Antibody recognition of an ArsR-family regulator

The target is an ArsR-family DNA-binding transcriptional regulator from Pseudomonadota.

Target sequence: MVKHDDVQLDLVFAALADGTRRRVLTQLEQGSYSVSELAQQHAMSLPGFMKHLAVLEAAGLIARSKQGRIVRCTLEAEPMQEAAQWIAHYERYWNAQLDALGRYLYHEEQTCTQANTPEKSASSAITPSVPTKSGARGPSRKR

Starting Fv, with heavy (HC) and light (LC) chains each numbered sequentially: VH: EVQLVESGGGLVQPGGSLRLSCAASGFTEVIGNMHWVRQAPGKGLEWVAATYALVNIETYADSVKGRFTISADTSKNTAYLQMNSLRAEDTAVYYCARFVYGSKSDDDYWGQGTLVTVSS VL: DIQMTQSPSSLSASVGDRVTITCRASQSVYRYLAWYQQKPGKAPKLLIYSASNLQSGVPSRFSGSRSGTDFTLTISSLQPEDFATYYCQQQSSSYTFGQGTKVEIK

Folding the sequences together gives this model.
């Protein structure tokens, strides 16, 4: 049973729903940085950047510490574990649905094969899955 | 230098309304969360509501849902608690607070509280 | 709302005693639990965050620990300034406080 911690989980997902904030977190994977160092990497106003840091801090994804006059930021990854566990629950659910579908399709294929009398002339090409791709699976190409 | 100051408390009759304010001053950083916590005379602490206005998340204790509304004006660093349909059991000192999460060198900030008395 | 069952509700102790206060959460709050100290007429003061991390400026005689949904605040050697009421607070959902533990002079 996946336990939903509504407020904390909401804060994490809200914080991660922004490209600038995700880039800041990626920067912090390499170590601590001052607020000035982080701000230099982003083309936006300082007040706008500080709002992003406030969102990350409220979600518990960064910590600030004062070292003399300098405020340094560090990554706090623990709250991401909770979000990752939530996502992983649905991955397991989805995989179970795909396994069930695979068993159904296998049984249906065997039933259709047994119902058809084997005739020599029915070697027609069966490629109907290509021309009508309504799903956008094909765009898994590179950037 | 950093302060949270509550205002708006007072005496009100049951069924009445009050609006509390929490003004933050001396913060050099944008404030990402504000909370209201109350304490009835001689009783323990009770969390009331929180706002994370930068991401439009508000949450309430079950005891106040539908009657209280928390809001914030981030340009003024001020949070508000609109209290409607007040009851005797809402009598308490109301604190505003900014909670620390993940910071080892900062402290929580709490106001000194404002008294709300709900009595006929 | 998550219930936080704090015990004992009060205790009497002498300076130098080891004091232990417990909180049990009604469901998992992971490590999102804080301990606060409150003296009469004052706002609460944070002691422990994230279950076991000592807040800056708090004496090392305070410690916190977690075992599943059970959380413990320990004062290793009680000092005169430690007579106060202590609260746990879960910070996972709804930010619920325990009912408090009053620590009094024996």
């Amino acid at each position: 049973m996946v336990k939903h911690d509504d407020v904390q989980l909401d804060l994490v997902f809200a914080a991660l729903a922004d490209g600038t904030r995700r880039r800041v977190l990626t920067q912090l994977e390499q170590g601590s940085y001052s607020v000035s160092e982080l701000a230099q990497q982003h083309a936006m106003s300082l007040p706008g950047f500080m709002k992003h840091l406030a969102v990350l801090e409220a979600a518990g994804l960064i910590a600030r510490s004062k070292q003399g006059r300098i405020v340094r930021c560090t990554l706090e990854a623990e709250p991401m574990q909770e979000a990752a566990q939530w996502i992983a629950h649905y991955e397991r659910y989805w995989n179970a649905q795909l396994d069930a579908l695979g068993r159904y399709l296998y049984h249906e294929e065997q039933t259709c094969t047994q119902a058809n009398t084997p005739e020599k002339s029915a070697s027609s090409a069966i490629t109907p899955s290509v021309p009508t791709k309504s799903g956008a699976r094909g765009p898994s190409r590179k950037r | 230098e950093v302060q949270l100051v509550e205002s708006g408390g007072g005496l009100v009759q049951p069924g009445g309304s009050l609006r509390l304010s929490c003004a933050a001053s001396g913060f050099t950083e944008v404030i990402g969360n504000m909370h209201w916590v109350r304490q009835a005379p001689g009783k323990g602490l009770e969390w009331v509501a929180a706002t994370y206005a930068l991401v439009n998340i508000e949450t309430y204790a079950d005891s106040v849902k539908g009657r209280f509304t928390i809001s914030a004006d981030t340009s003024k660093n001020t949070a508000y608690l609109q209290m409607n349909s007040l009851r005797a059991e809402d009598t308490a000192v109301y604190y505003c607070a900014r909670f620390v999460y993940g910071s080892k060198s900062d402290d929580d900030y709490w106001g000194q509280g404002t008294l709300v008395t709900v009595s006929s | 709302d998550i219930q936080m069952t704090q015990s004992p509700s009060s205790l009497s102790a002498s300076v130098g005693d080891r004091v232990t206060i417990t909180c049990r959460a009604s469901q998992s709050v992971y490590r999102y639990l804080a301990w606060y100290q409150q003296k009469p007429g004052k706002a609460p003061k944070l002691l422990i965050y994230s279950a076991s991390n000592l807040q800056s400026g708090v004496p090392s005689r305070f410690s916190g620990s977690r075992s599943g949904t059970d959380f413990t605040l320990t004062i290793s050697s009680l000092q005169p300034e430690d007579f106060a009421t202590y609260y746990c607070q879960q910070q996972s959902s709804s930010y619920t406080f325990g009912q408090g533990t009053k620590v009094e002079i024996k």

Every structure and outcome here comes from computed predictions, not from measurement.

1. As a variant of the starting design, the first parent, LC S92G/S93N is predicted to be a far weaker binder. In the parent, LC Ser92 shares a backbone hydrogen bond with target Gln8, and LC Ser93 grazes target Asp6. The mutant cannot be placed reliably on the target; glycine may loosen the backbone that makes this bond.

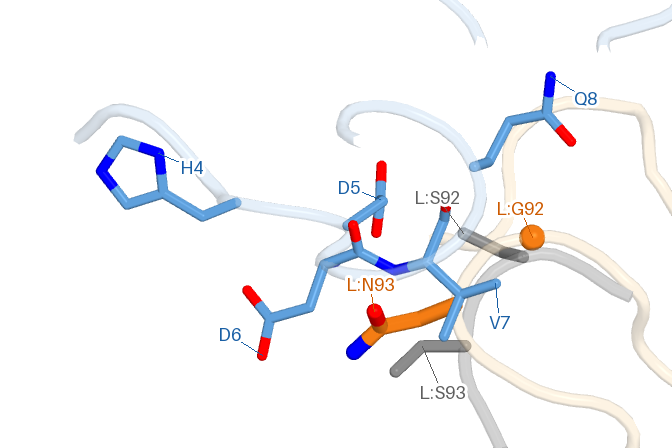
LC S92G/S93N overlaid on the parent's pose near target Asp6, Val7 and Gln8, with old side chains gray, new ones orange and target residues blue. These views use one predicted model apiece and draw its polar contacts as dashes; a bond that most other predictions lack is treated as absent in the text.

2. The mutant HC L54I/G102R with LC Q27T is expected to lose much of its affinity. HC Leu54 rests against target Lys51 and Val55, while the other two positions hardly reach the target. Isoleucine's earlier branching could spoil that fit, but no dependable complex emerges to separate the swaps.

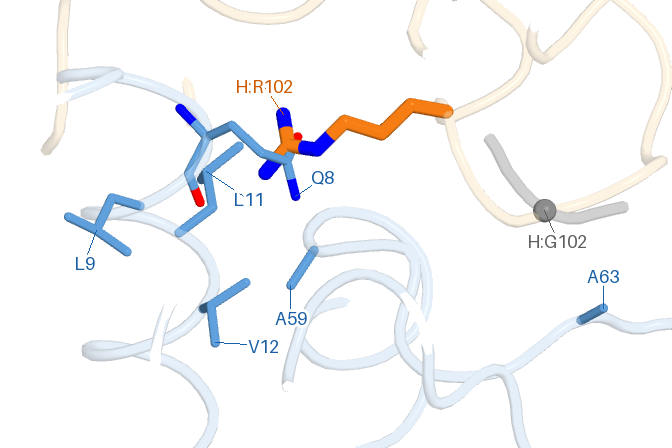
HC G102R on the parent's pose, near target Gln8, Leu11 and Ala63.

3. All told, HC G32L/S103E binds far more weakly in the prediction. HC Gly32 lies beside target Ala54 and Ala58, and HC Ser103 brushes target Glu57, Ala63 and Arg64. Leucine may crowd the helix and glutamate may repel target Glu57, though the mutant's placement is too uncertain to show either.

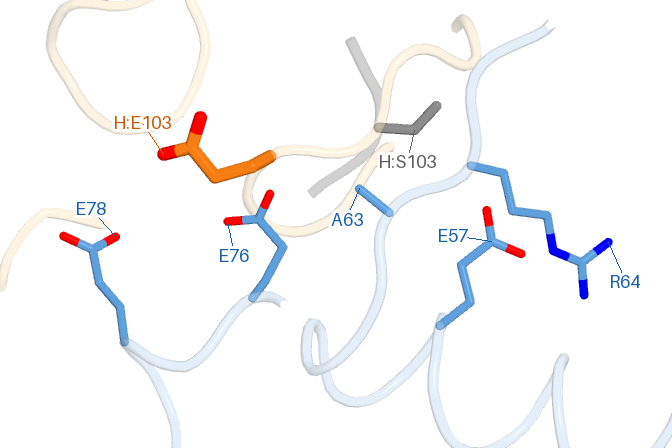
HC S103E on the parent's pose, near target Glu57, Ala63 and Arg64.

4. HC V30P/Y101T/G102R improves predicted binding, and this mutant becomes the parent. HC Pro30 keeps valine's contacts with target Met50 and Lys51 but loses Ala54. Where tyrosine only skimmed the surface, HC Thr101 hydrogen-bonds to the target Glu57 backbone and meets Ala58. HC Arg102 reaches much farther than glycine, bonding to the target Gly60 backbone, lying against Glu76 and Pro79, and forming a salt bridge with Glu78. HC Ser105 also gains contact with target Lys66. A cation suits this acidic patch, although any of the swaps could contribute.

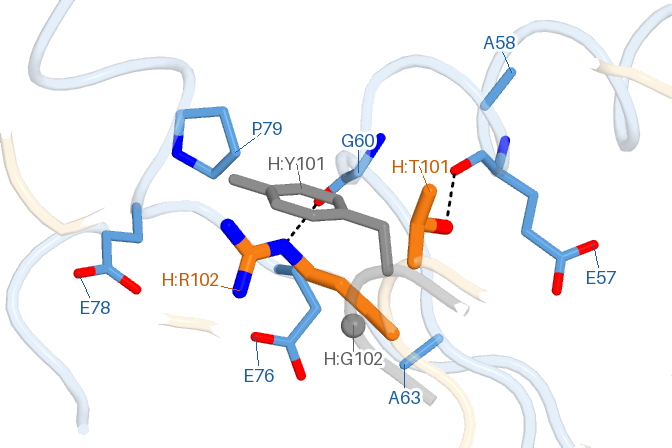
HC Y101T/G102R with target Glu57, Ala58, Gly60, Glu76, Glu78 and Pro79.

5. Relative to the new parent, LC R31N/Y32S is a much weaker predicted binder, with no trustworthy docking. LC Arg31 forms a salt bridge with target Glu78, and LC Tyr32 leans on target Gln8 and Glu82. Short, neutral replacements would plausibly give up both the charge pairing and the ring's broad surface.

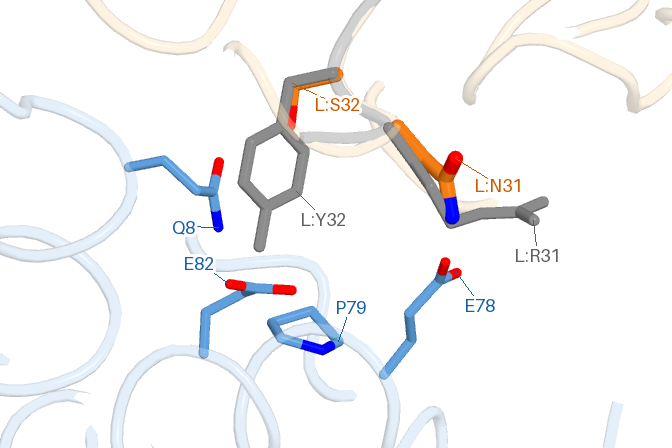
LC R31N/Y32S on the parent's pose, near target Gln8, Glu78 and Glu82.

6. HC G32R with LC R31M is expected to lose affinity sharply. Methionine cannot keep the salt bridge from LC Arg31 to target Glu78, and arginine brings bulk where HC Gly32 approaches target Ala54 and Ala58. Either could explain why the model finds no convincing arrangement.

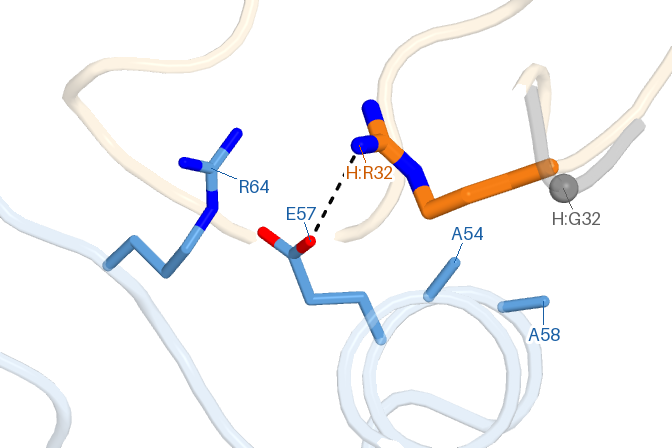
HC G32R with target Ala54, Glu57, Ala58 and Arg64.

7. Overall, HC L54I/I57Y/T59R binds far more weakly as modelled. In the parent, HC Leu54 covers target Lys51 and Val55, HC Ile57 covers target Asp10 and Leu11, and HC Thr59 meets target Val7. The new contacts are unresolved, but this largely nonpolar helical surface may tolerate extra bulk or charge poorly.

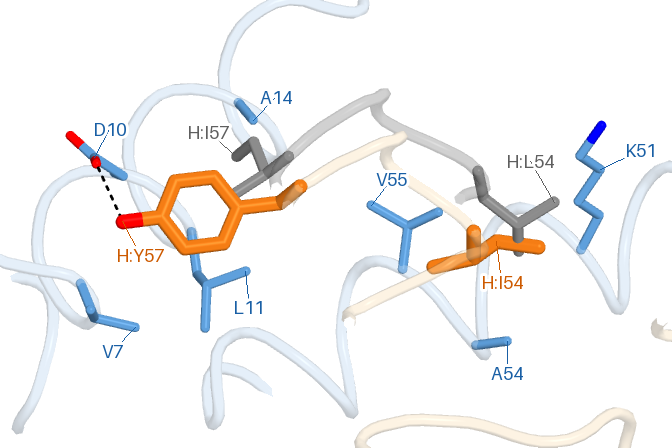
HC L54I/I57Y with target Asp10, Leu11, Lys51 and Val55.

8. HC T59L with LC Y32F/N53D makes predicted binding much worse and leaves the binding mode uncertain. Leucine enlarges the side chain facing target Val7, and phenylalanine removes a hydroxyl from the ring beside target Gln8 and Glu82. LC Asn53 has no consistent contact, though aspartate might be unwelcome on a chain facing target glutamates.

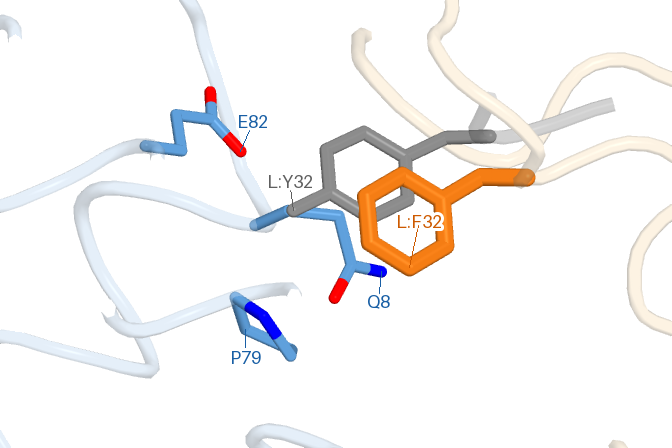
LC Y32F with target Gln8, Pro79 and Glu82.

9. LC Y30S is predicted to be a stronger binder than the parent and replaces it. Tyrosine lay against target Glu82, whereas serine only grazes Glu78 and Glu82. HC Ser105 loses target Lys66, and HC Arg102 leaves target Glu76, now lying against Gln8 and pairing with Glu82. The lost contacts do not explain a gain, but removing the ring may open that glutamate to the arginine.

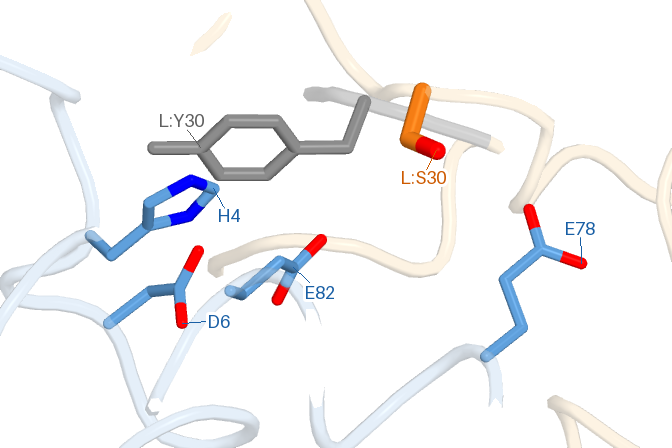
LC Y30S with target His4, Asp6, Glu78 and Glu82.

10. The LC R31E mutant is expected to suffer a large loss of affinity. Arginine's packing and salt bridge with target Glu78 give way to two neighboring carboxylates. Because this swap stands alone, it is good evidence that charge complementarity matters here.

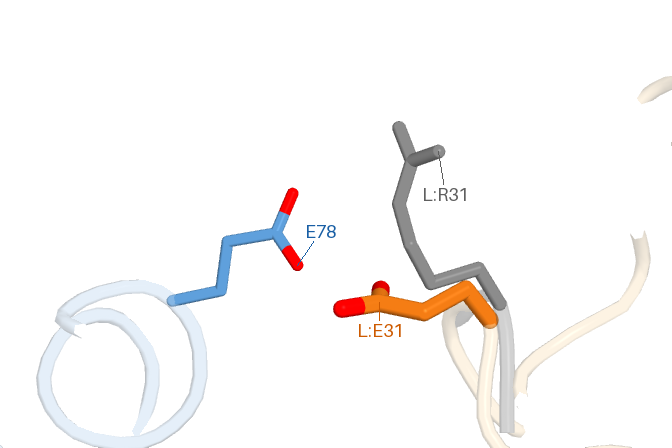
LC R31E with target Glu78.

11. On balance, HC G32P/R102G with LC S30G binds about the same in the prediction, so the parent stays. HC position 32 and LC position 30 touch the target only lightly, before and after. Removing HC Arg102 sacrifices contact with target Gln8 and the bridge to Glu82, while HC Thr101 regains target Ala58. Either the arginine is dispensable here or the other changes compensate.

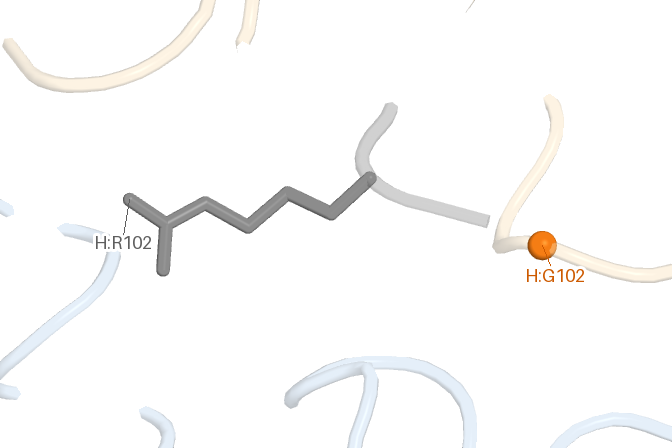
HC R102G, with the parent overlaid on the mutant's pose and no target residue near enough to draw.

12. HC T101S makes no appreciable difference to predicted binding and is not kept. In this parent, threonine has no persistent target contact, and serine merely brushes target Glu57, Gly60 and Ile62. Threonine's methyl group therefore seems to contribute little.

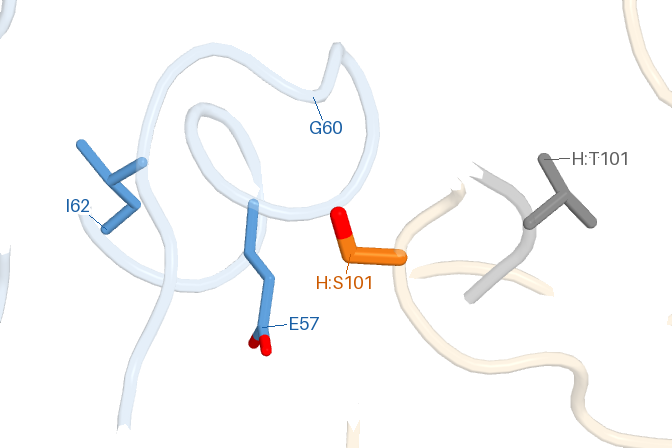
HC T101S near target Glu57, Gly60 and Ile62, with the parent overlaid on the mutant's pose.

13. As a variant of the parent, HC I57F/R102L is a far weaker predicted binder, lacking a well-defined complex. Phenylalanine replaces the compact aliphatic group on target Asp10 and Leu11, and leucine cannot preserve the bridge to target Glu82. Since mutant 11 tolerates losing that bridge, the ring or the leucine itself is the likelier problem.

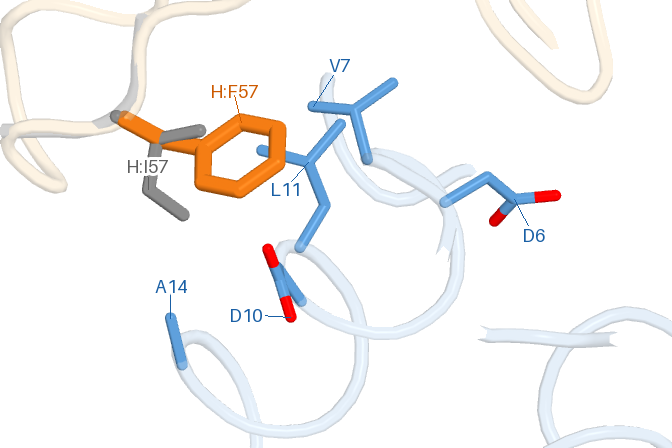
HC I57F on the parent's pose, near target Val7, Asp10 and Leu11.

14. HC I57R/R102Y is expected to lose a great deal of affinity. Arginine could in principle pair with target Asp10, but it puts charge where HC Ile57 covers target Leu11. Tyrosine meanwhile removes the cation facing target Glu82. Without a credible bound structure, neither swap can be singled out.

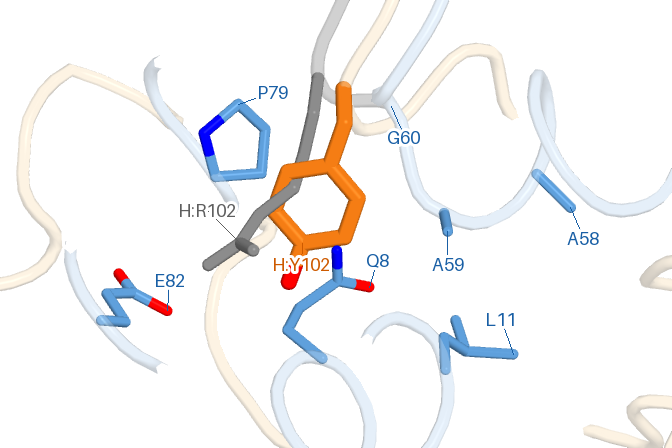
HC R102Y on the parent's pose, near target Gln8, Pro79 and Glu82.

15. All told, HC G32N/V100P binds more weakly as modelled. HC Asn32 adds only a glancing contact with target Val55 to glycine's with Ala54 and Ala58, and HC position 100 remains unengaged. HC Leu54 and HC Ser103 gain packing against target Lys51 and Gly60, respectively. The contacts do not explain the decline; altered loop shape might.

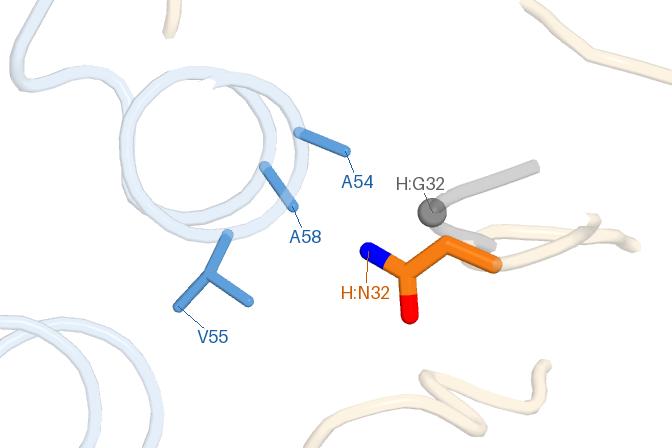
HC G32N with target Ala54, Val55 and Ala58.

16. LC S92G/S93N improves predicted binding on this parent and is carried forward. LC Gly92, like the serine before it, makes only light contact. LC Asn93 turns a brush with target Asp6 into packing and hydrogen-bonds to the backbones of target Asp5 and Val7. Elsewhere, LC Gln91 bonds to target Gln8, HC Ser105 bonds to target Glu57, and LC Tyr32 settles against target Glu78. The same swaps fare badly in mutant 1, but here LC Ser92 already lacks its backbone bond to target Gln8, so glycine may cost less.

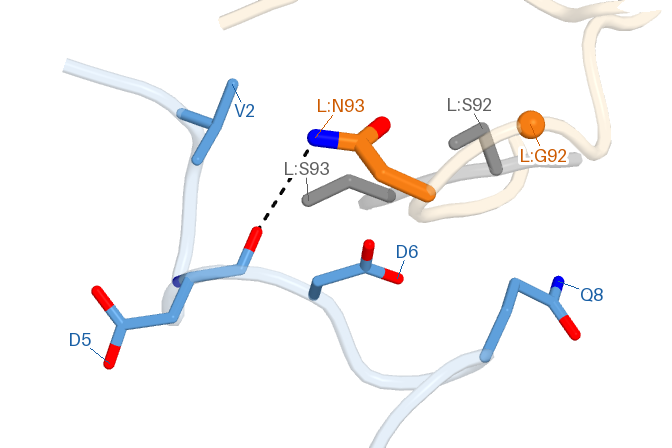
LC S92G/S93N with target Val2, Asp5, Asp6 and Gln8.

17. Against this parent, LC Y32F/G92L is predicted to be a much weaker binder, and its orientation is unsettled. Phenylalanine strips the hydroxyl from the ring on target Glu78, while leucine may crowd target Asp6 and Gln8, which glycine only skims. Both mutants carrying LC Y32F fare poorly, but neither isolates it.

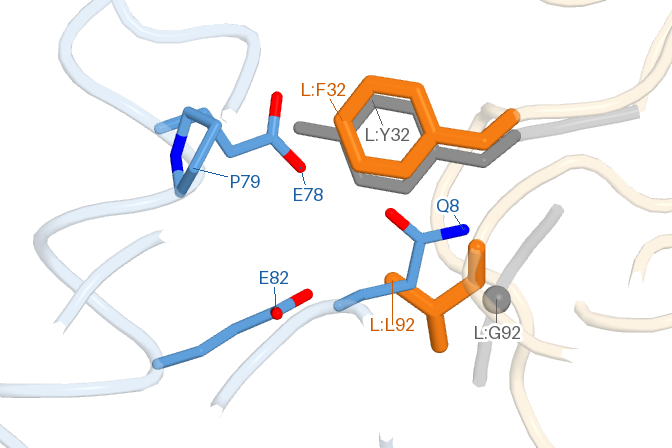
LC Y32F/G92L on the parent's pose, near target Gln8, Glu78 and Glu82.

The best design is mutant 16, carrying HC V30P/Y101T/G102R and LC Y30S/S92G/S93N. It is predicted to bind far better than the start, with moderate confidence in its modelled interface.

Final sequence: VH: EVQLVESGGGLVQPGGSLRLSCAASGFTEPIGNMHWVRQAPGKGLEWVAATYALVNIETYADSVKGRFTISADTSKNTAYLQMNSLRAEDTAVYYCARFVTRSKSDDDYWGQGTLVTVSS VL: DIQMTQSPSSLSASVGDRVTITCRASQSVSRYLAWYQQKPGKAPKLLIYSASNLQSGVPSRFSGSRSGTDFTLTISSLQPEDFATYYCQQQGNSYTFGQGTKVEIK

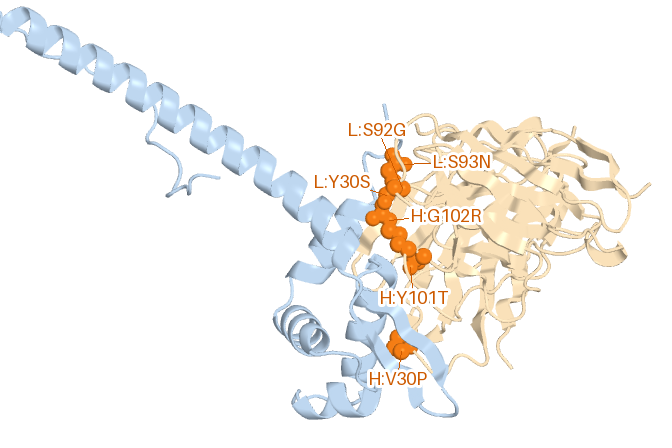
The final complex, with the target pale blue, the binder pale orange and side chains that differ from the start as orange spheres.

Against the target's helices, the predictions favor retaining largely nonpolar packing: HC Pro30, Tyr52, Leu54, Val55, Ile57 and Thr59 together cover target Val7, Leu11, Ala14, Met50, Lys51, Val55 and Ala58. At the acidic patch they favor a cation at LC position 31, paired with target Glu76 and Glu78, flanked by a small residue at LC position 30 and probably LC Tyr32. HC Arg102 bridges to target Glu82 but appears less essential, and HC Glu29 pairs with target Arg64. Along target residues 5 to 8, they favor hydrogen bonding from the loop bearing LC Gly92 and Asn93, a pair that helps only in the later parent.

The clearest thing to avoid is negative charge at LC position 31. Large side chains at HC position 32 or LC position 92, aromatic or charged ones at HC position 57, and longer ones at HC position 59 also accompany predicted losses, though always alongside other swaps.